Target, phosphohexomutase from Bacillaceae (possibly one domain of it): MYKWDVKGKAVFSFNEQYLLLSVIKGDGILVHSGEQYSLKKGTHLIIPVGLGEFEVDGDCELMVVSHP
Starting binder, a nanobody of 126 residues: QVQLQESGGGLVQAGGSLRLSCAASGNTSNINLMGWYRQAPGKERELVASIFRSGSTNYADSVKGRFTISRDNAKNTVYLQMNSLKPEDTAVYYCAAKELRPGRPVFSDTDPYDYWGQGTQVTVSS

Predicted structure:
């Protein structure tokens, strides 16, 4: 389980695992392959296996759980 | 296995402009973040601007509105357009690049970078 503080932009990549992403504080957007997803306090997302790169842009705290 | 080559530095009068270029060569497929740092005599190296493969940018407050970073992914080259130059912009400017790896995110203010150029001198006379 990870907690990441994003101020500005960050790029993520994970392989072989899905992610459970929760926005603890703040807001932003998640961008993948031209699709944008709103992030705000209480947002919960499942990032499927093999999604590749995604970007978060904002001022937010994220809780991320990855499974082996 | 990645080499960064800067060009475009030089001497310019205050108020003038310069454009820096940095070409990346070698095994560049994992390079995601590229940027420019500068170091003035007696000071620590500081971020000037950075740009992700996606085109998303980040700037130091001291250069916002004056400097523009851009990127040509087909050429693996980043550019820094520096306008309205001031004597305090005098420094050695370094190109830097960071790889994206699974499980290790890259933040816009990330340090240290994986690869560095040799630097190019920018001197702004008053």
């Amino acid at each position: 389980m990870y907690k990441w503080d994003v101020k500005g932009k960050a790029v993520f990549s994970f392989n072989e695992q899905y992610l459970l992403l929760s926005v603890i504080k703040g807001d932003g957007i998640l961008v993948h392959s031209g699709e944008q997803y709103s992030l705000k306090k209480g947002t919960h997302l499942i990032i499927p296996v093999g999604l590749g790169e995604f970007e978060v842009d904002g001022d937010c705290e994220l809780m991320v759980v990855s499974h082996p | 296995q990645v080499q960064l080559q800067e060009s475009g530095g030089g001497l310019v009068q205050a108020g003038g402009s310069l454009r820096l270029s940095c070409a990346a060569s070698g095994n560049t497929s994992n390079i995601n973040l590229m940027g420019w740092y500068r170091q003035a005599p007696g000071k620590e190296r500081e971020l000037v601007a950075s740009i992700f493969r996606s085109g998303s940018t980040n700037y130091a407050d001291s250069v916002k509105g004056r400097f523009t970073i851009s990127r040509d992914n087909a050429k693996n080259t980043v550019y820094l357009q520096m306008n309205s130059l001031k004597p305090e912009d005098t420094a050695v400017y370094y190109c830097a690049a960071k790889e994206l790896r699974p499980g290790r995110p890259v933040f816009s203010d990330t340090d240290p970078y994986d690869y560095w150029g040799q630097g190019t001198q920018v001197t702004v006379s008053s």

We number both chains sequentially as shown, so antibody numbering schemes do not apply. The target's site combines a strand edge, running from W4 through F12, with the loop residues S13, F14, N15 and Q17, and with E53 and E55 nearby. It offers hydrophobic surface (W4, V6, A10, V11, F12), positive charge at K9 and negative charge at E53 and E55.

In the starting design, the binder's CDR3 lies along the strand: the backbones of G103, V106 and S108 pair with those of the target's S13, V11 and K9. L100, P105 and F107 supply hydrophobic packing. CDR1 and CDR2 deal mostly with the charged residues; R53, for example, forms a salt bridge with E53.

Structures and outcomes alike are computed, and every verdict on binding is a model's estimate, not a measurement. Each trial is compared with the working design, which at first is the starting nanobody.

Trial 1 is N32D/F52Y/F107L. In CDR1, N32 hydrogen-bonds to the target's E53; in CDR2, F52 packs against K9 and V11; in CDR3, F107 packs against W4, V6 and A10. Predicted binding is reduced, and the working design stays as it is. The new contacts cannot be modelled reliably. One likely factor is that D32 brings a negative charge close to E53, which is also negative.

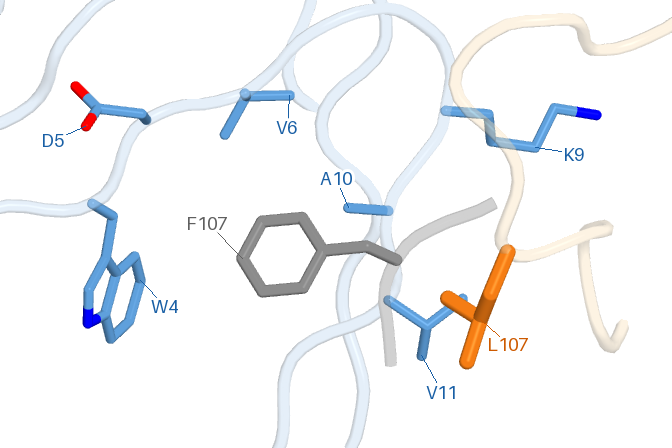
F107L with target residues W4, V6, K9, A10 and V11; old side chain gray, new one orange, target residues blue. Here and below, any dashes link polar atoms that lie close in one sampled model; the text goes by what most predictions agree on, which may be fewer bonds.

Trial 2 is F52L/S108T. F52 packs on the target's K9 and V11. S108, in CDR3, pairs with K9 through its backbone, and its side chain also hydrogen-bonds to K9's backbone. The pair is less likely to bind, by the model, so the starting design is kept. No dependable pose shows the new contacts, and chemistry offers no clear reason: leucine is still hydrophobic and threonine still has a hydroxyl.

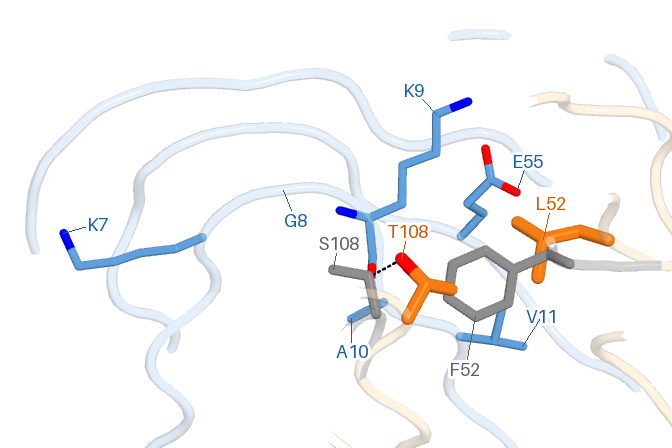
S108T and F52L with target residues K7, K9, V11 and E55.

Trial 3 is G103F/S108T. G103, in CDR3, has no side chain and meets the target's S13 backbone to backbone; S108 makes its double connection to K9. The score places this variant below the working design, which does not change. How F103 would sit is uncertain, and the known contacts do not explain the result.

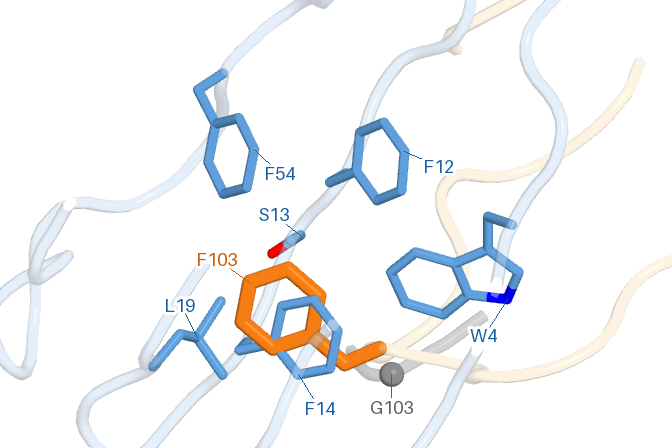
G103F, laid onto the earlier design's pose, with target residues W4, F12, F14 and L19.

Trial 4 is G103F/V106I. G103 pairs with S13 of the target and V106 with V11, both through the backbone. The combination is predicted to be damaging, and the start remains the reference. Neither substitution removes a side-chain hydrogen bond, and without a trustworthy pose the cause stays open.

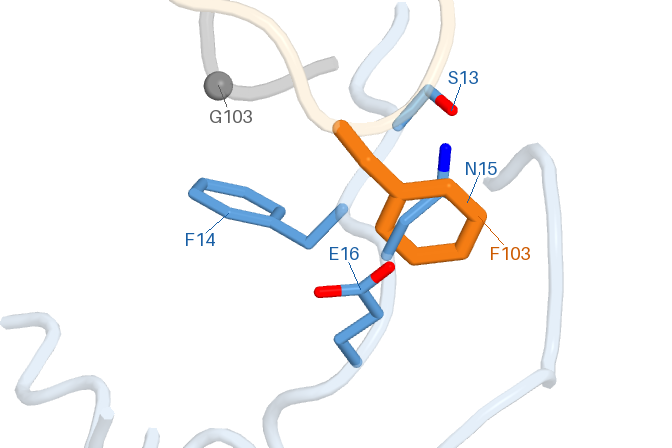
G103F, laid onto the earlier design's pose, with target residues S13, F14 and N15.

Trial 5 is F52L/G103F/V106I. The residues replaced are the one packing on K9 and V11 and the two whose backbones pair with S13 and V11. Again the variant is inferior by the score, and nothing is carried forward. All three new side chains are hydrophobic, and the contacts give no reason for the loss.

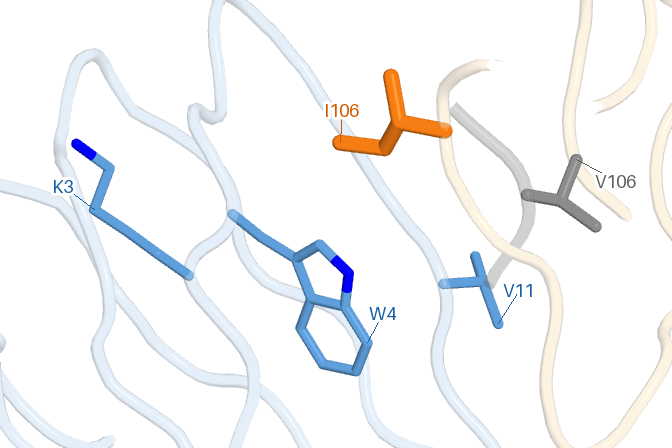
V106I, laid onto the earlier design's pose, with target residues K3, W4 and V11.

Trial 6 is F52E/L100I/P102T. F52 packs on K9 and V11; in CDR3, L100 packs on V11, F12, S13 and E53, and P102 on N15. Predicted binding is reduced, and the working design holds. The new contacts are unresolved, but E52 probably suits V11 poorly, since it puts a charge where a hydrophobic ring had packed.

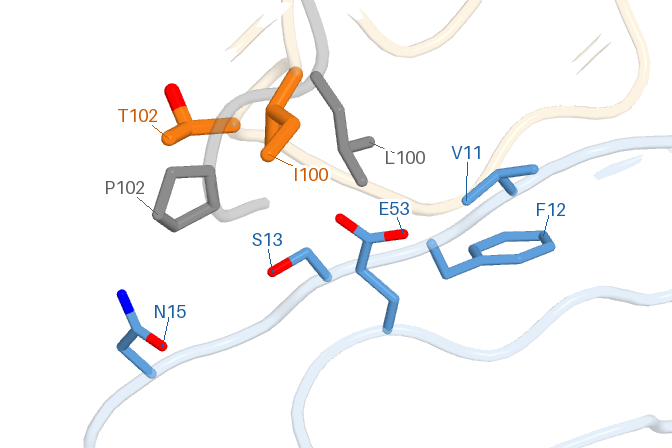
L100I and P102T, laid onto the earlier design's pose, with target residues V11, F12, N15 and E53.

Trial 7 is F52L/T57P. F52 packs on K9 and V11, while T57, also in CDR2, uses its backbone to hydrogen-bond to K9. By the model this version is less likely to bind, and it is set aside. Proline restricts the backbone, which may disturb the link at position 57, though no clear pose confirms this.

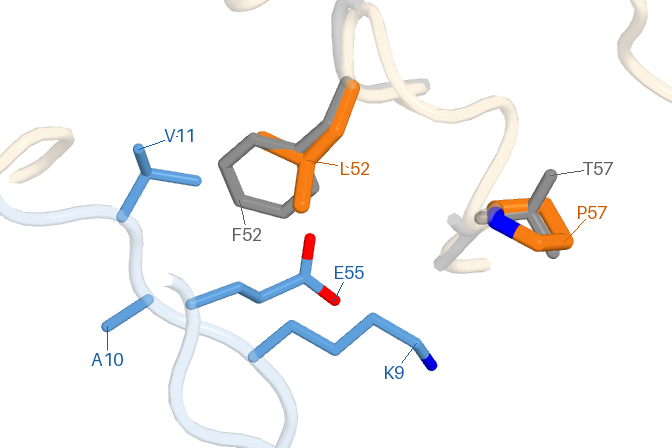
F52L and T57P, laid onto the earlier design's pose, with target residues K9, V11 and E55.

Trial 8 is S56T/F107Y. S56, in CDR2, packs on K9 and hydrogen-bonds to E55; F107 packs on W4, V6 and A10. The pair is predicted to be damaging, and the starting design stands. The new arrangement is not modelled with confidence. Perhaps tyrosine's polar hydroxyl is unwelcome among those hydrophobic residues.

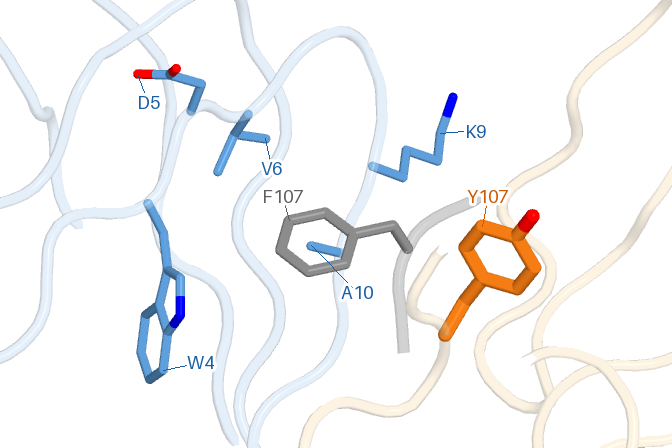
F107Y, laid onto the earlier design's pose, with target residues W4, V6, K9 and A10.

Trial 9 is F52L/V106I/S108T. F52 packs on K9 and V11, V106 pairs with V11 through the backbone, and S108 holds K9 by both backbone and side chain. Predicted binding is improved, and the triple variant becomes the working design. L52 now packs on V11 and E55, while I106 and T108 keep their predecessors' contacts. Trial 2 had the same changes at 52 and 108 without V106I and scored below the start, so isoleucine appears to help in this setting, perhaps because it is a slightly larger hydrophobic residue.

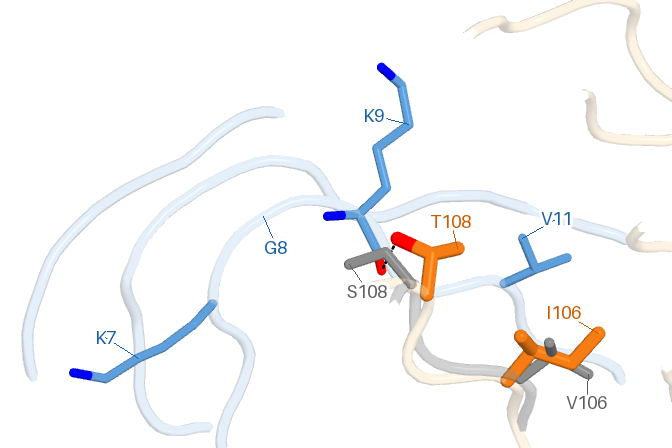
S108T and V106I with target residues K7, K9 and V11.

Trial 10 is L52N/P102L/T108Y, built on that new working design. L52 packs on V11 and E55, P102 on F14 and N15, and T108 makes the double connection to K9. The result is far inferior by the score, and the working design is retained. No reliable contacts are available; N52 likely gives up hydrophobic packing against V11.

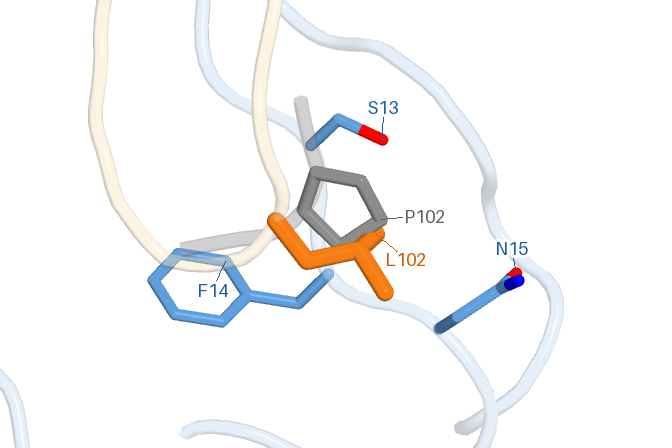
P102L with target residues S13, F14 and N15.

Trial 11 is T57P/G103F. In the current model T57 makes only slight contact with K9, and G103 pairs with S13 through the backbone. Predicted binding is greatly reduced, so neither substitution is kept. As in trial 7, proline's stiffness may disturb CDR2, but the two effects cannot be separated.

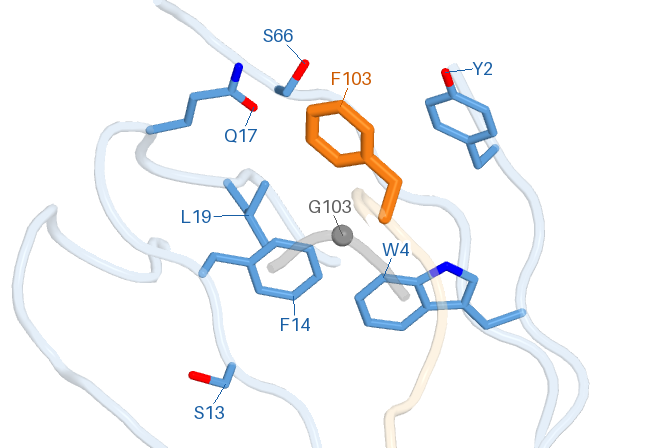
G103F with target residues Y2, W4, F14, Q17 and L19.

Trial 12 is N32V/T108P. N32 hydrogen-bonds to E53, and T108 binds K9 through backbone and side chain. By the model the variant is much less likely to bind, and the working design persists. The pose is unclear, but neither new side chain can form a hydrogen bond, a plausible reason for the drop.

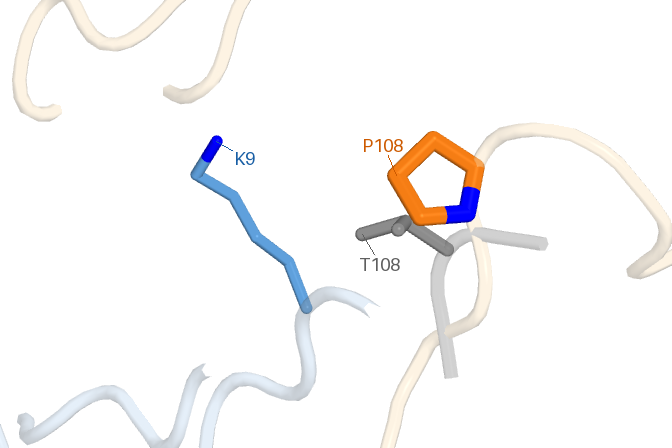
T108P, laid onto the earlier design's pose, with target residue K9.

Trial 13 is S54G/I106F/F107I. S54, in CDR2, hydrogen-bonds to E55; I106 pairs with V11 through the backbone; F107 packs on V6 and A10. The trio is predicted to be strongly damaging and is dropped. With no side chain, G54 cannot offer the hydroxyl that serine had near E55, which may be part of the cost.

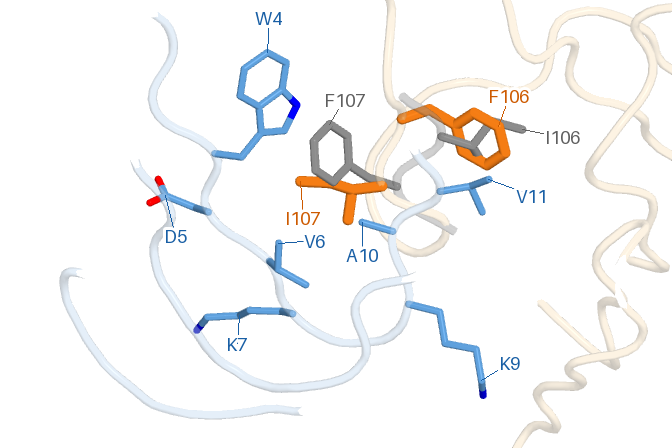
F107I and I106F with target residues W4, V6, K9, A10 and V11.

Trial 14 is I106V/T108L. I106 pairs with V11 through the backbone, and T108 has its backbone and side-chain bonds to K9. The score puts this pair far below the working design, which continues unchanged. Leucine cannot replace threonine's side-chain hydrogen bond, a likely contributor, although the return to valine at 106 may matter too.

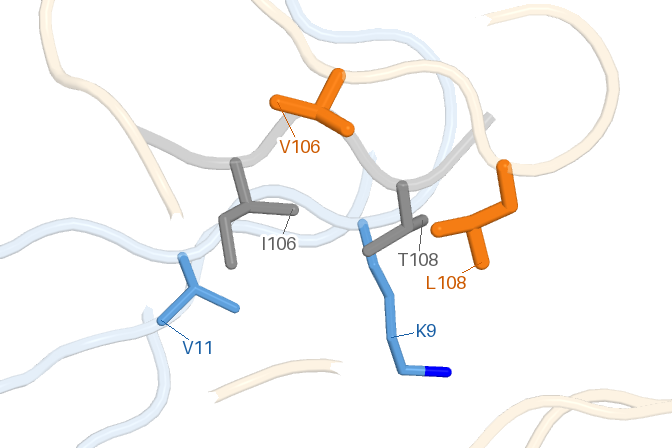
T108L and I106V, laid onto the earlier design's pose, with target residues K9 and V11.

Trial 15 is R53N/F107K. R53, in CDR2, forms the salt bridge with E53, and F107 packs on V6 and A10. Predicted binding is reduced, and both original residues stay. The probable reason is misplaced charge: it is lost where it pairs with E53 and added beside hydrophobic residues.

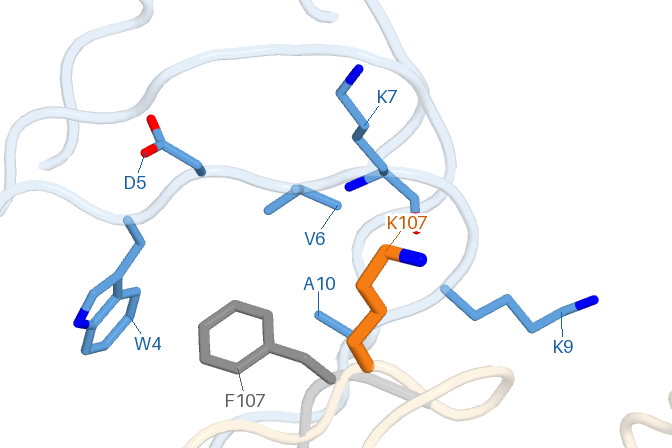
F107K, laid onto the earlier design's pose, with target residues W4, V6, K7, K9 and A10.

Trial 16 is S56K/P102N. S56 touches K9 and E55 only lightly, and P102 packs on F14 and N15. The variant is much less likely to bind, by the model, and is not adopted. K56 may be repelled by K9, although E55 is also close, so this reading is tentative.

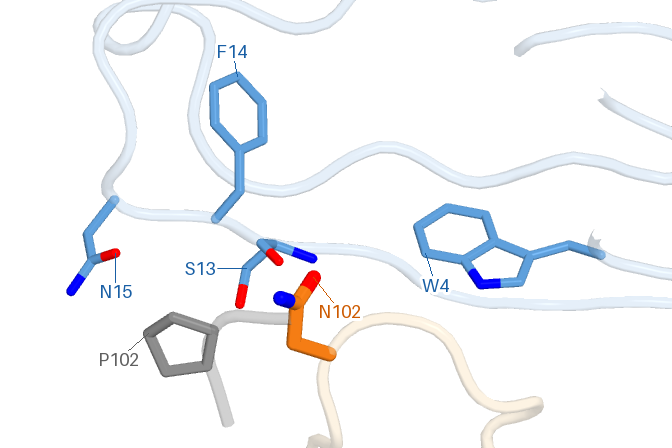
P102N, laid onto the earlier design's pose, with target residues W4, S13, F14 and N15.

Trial 17 is R101M/P102Y/F107V. In CDR3, R101 makes slight contact with S13, P102 packs on F14 and N15, and F107 packs on V6 and A10. Predicted binding is greatly reduced, and the working design is unaltered. V107 is smaller than phenylalanine and has no ring, so it probably covers less of the hydrophobic surface.

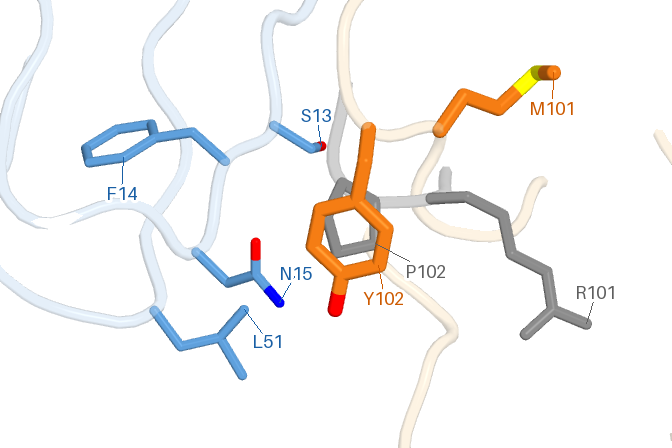
P102Y and R101M with target residues S13, F14, N15 and L51.

Trial 18 is I106V/F107Y. I106 pairs with V11 through the backbone, and F107 packs on V6 and A10. The pair is far inferior by the score, and I106 and F107 remain. Tyrosine's hydroxyl may again be a poor match for this hydrophobic patch, but the modelled contacts are too uncertain to tell.

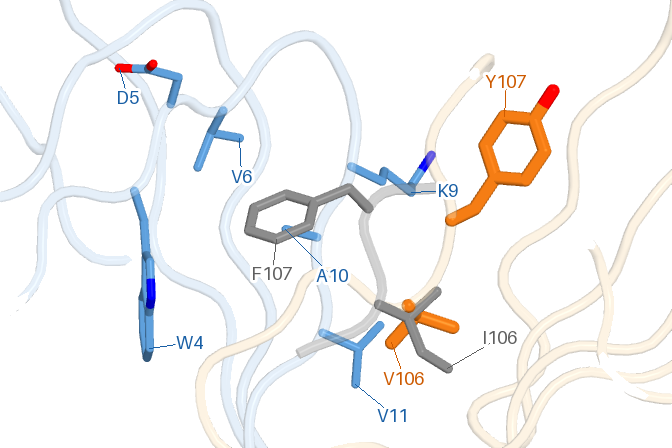
F107Y and I106V, laid onto the earlier design's pose, with target residues W4, V6, A10 and V11.

Trial 19 is G103F/P112D. G103 pairs with S13 through the backbone; P112, also in CDR3, has no steady contact with the target. Predicted binding is greatly improved, and both substitutions enter the working design. F103 keeps the backbone bond to S13 and adds packing on Y2, F14 and L19, a hydrophobic match that probably helps. D112 still has no steady contact, so any contribution from it is unexplained, and no trial separates the two.

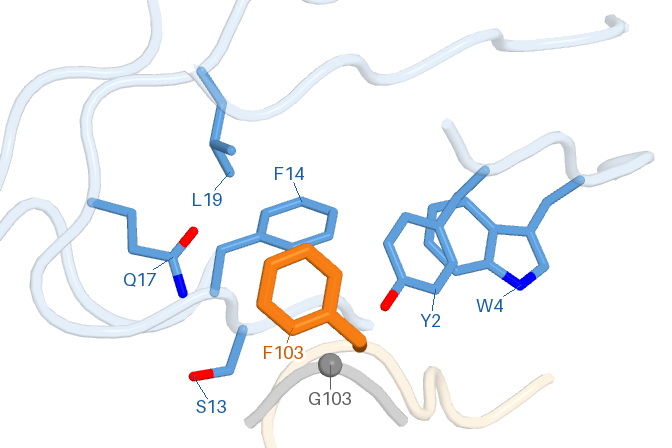
G103F with target residues Y2, W4, F14, Q17 and L19.

The overall best is therefore the trial 19 design, which carries F52L/G103F/V106I/S108T/P112D relative to the start and is predicted to bind far better, with moderate confidence in its modelled interface.
Final design: QVQLQESGGGLVQAGGSLRLSCAASGNTSNINLMGWYRQAPGKERELVASILRSGSTNYADSVKGRFTISRDNAKNTVYLQMNSLKPEDTAVYYCAAKELRPFRPIFTDTDDYDYWGQGTQVTVSS

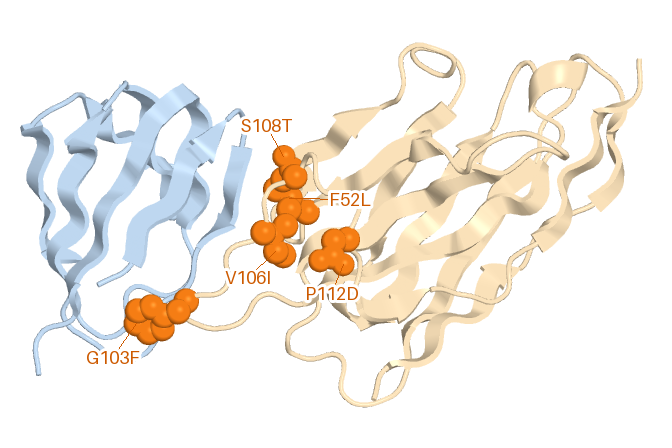
The whole final complex, target pale blue and binder pale orange, with the side chains that differ from the start as orange spheres.

What does this target want from a binder? The predictions favor a CDR3 that pairs with the strand edge through its backbone at 103, 106 and 108 and covers the hydrophobic surface with its side chains. At 107 they favor phenylalanine: leucine, isoleucine, valine, tyrosine and lysine all appear only in losing combinations. At 106 isoleucine looks best, with its clearest support in the comparison of trials 2 and 9. At 108 a small side chain with a hydroxyl, serine or threonine, suits the backbone of K9; tyrosine, proline and leucine all lose, though always with partners.

Position 103 teaches caution. Phenylalanine there fails in four combinations and succeeds in one, alongside P112D, so its value seems to depend on the rest of the design. Proline at 102 is worth keeping, since threonine, leucine, asparagine and tyrosine never appear in a winning variant. L100 and P105 add hydrophobic packing, though P105 is never varied.

In CDR2, position 52 favors a hydrophobic residue near V11, with leucine in the best design; glutamate and asparagine fare badly in company. Arginine at 53 answers the negative charge of E53, and the polar N32 and S54 suit E53 and E55. The predictions advise against negative charge near E53, proline at 57, and charge beside V6 and A10. Most substitutions were tested together, so these remain preferences to test one at a time.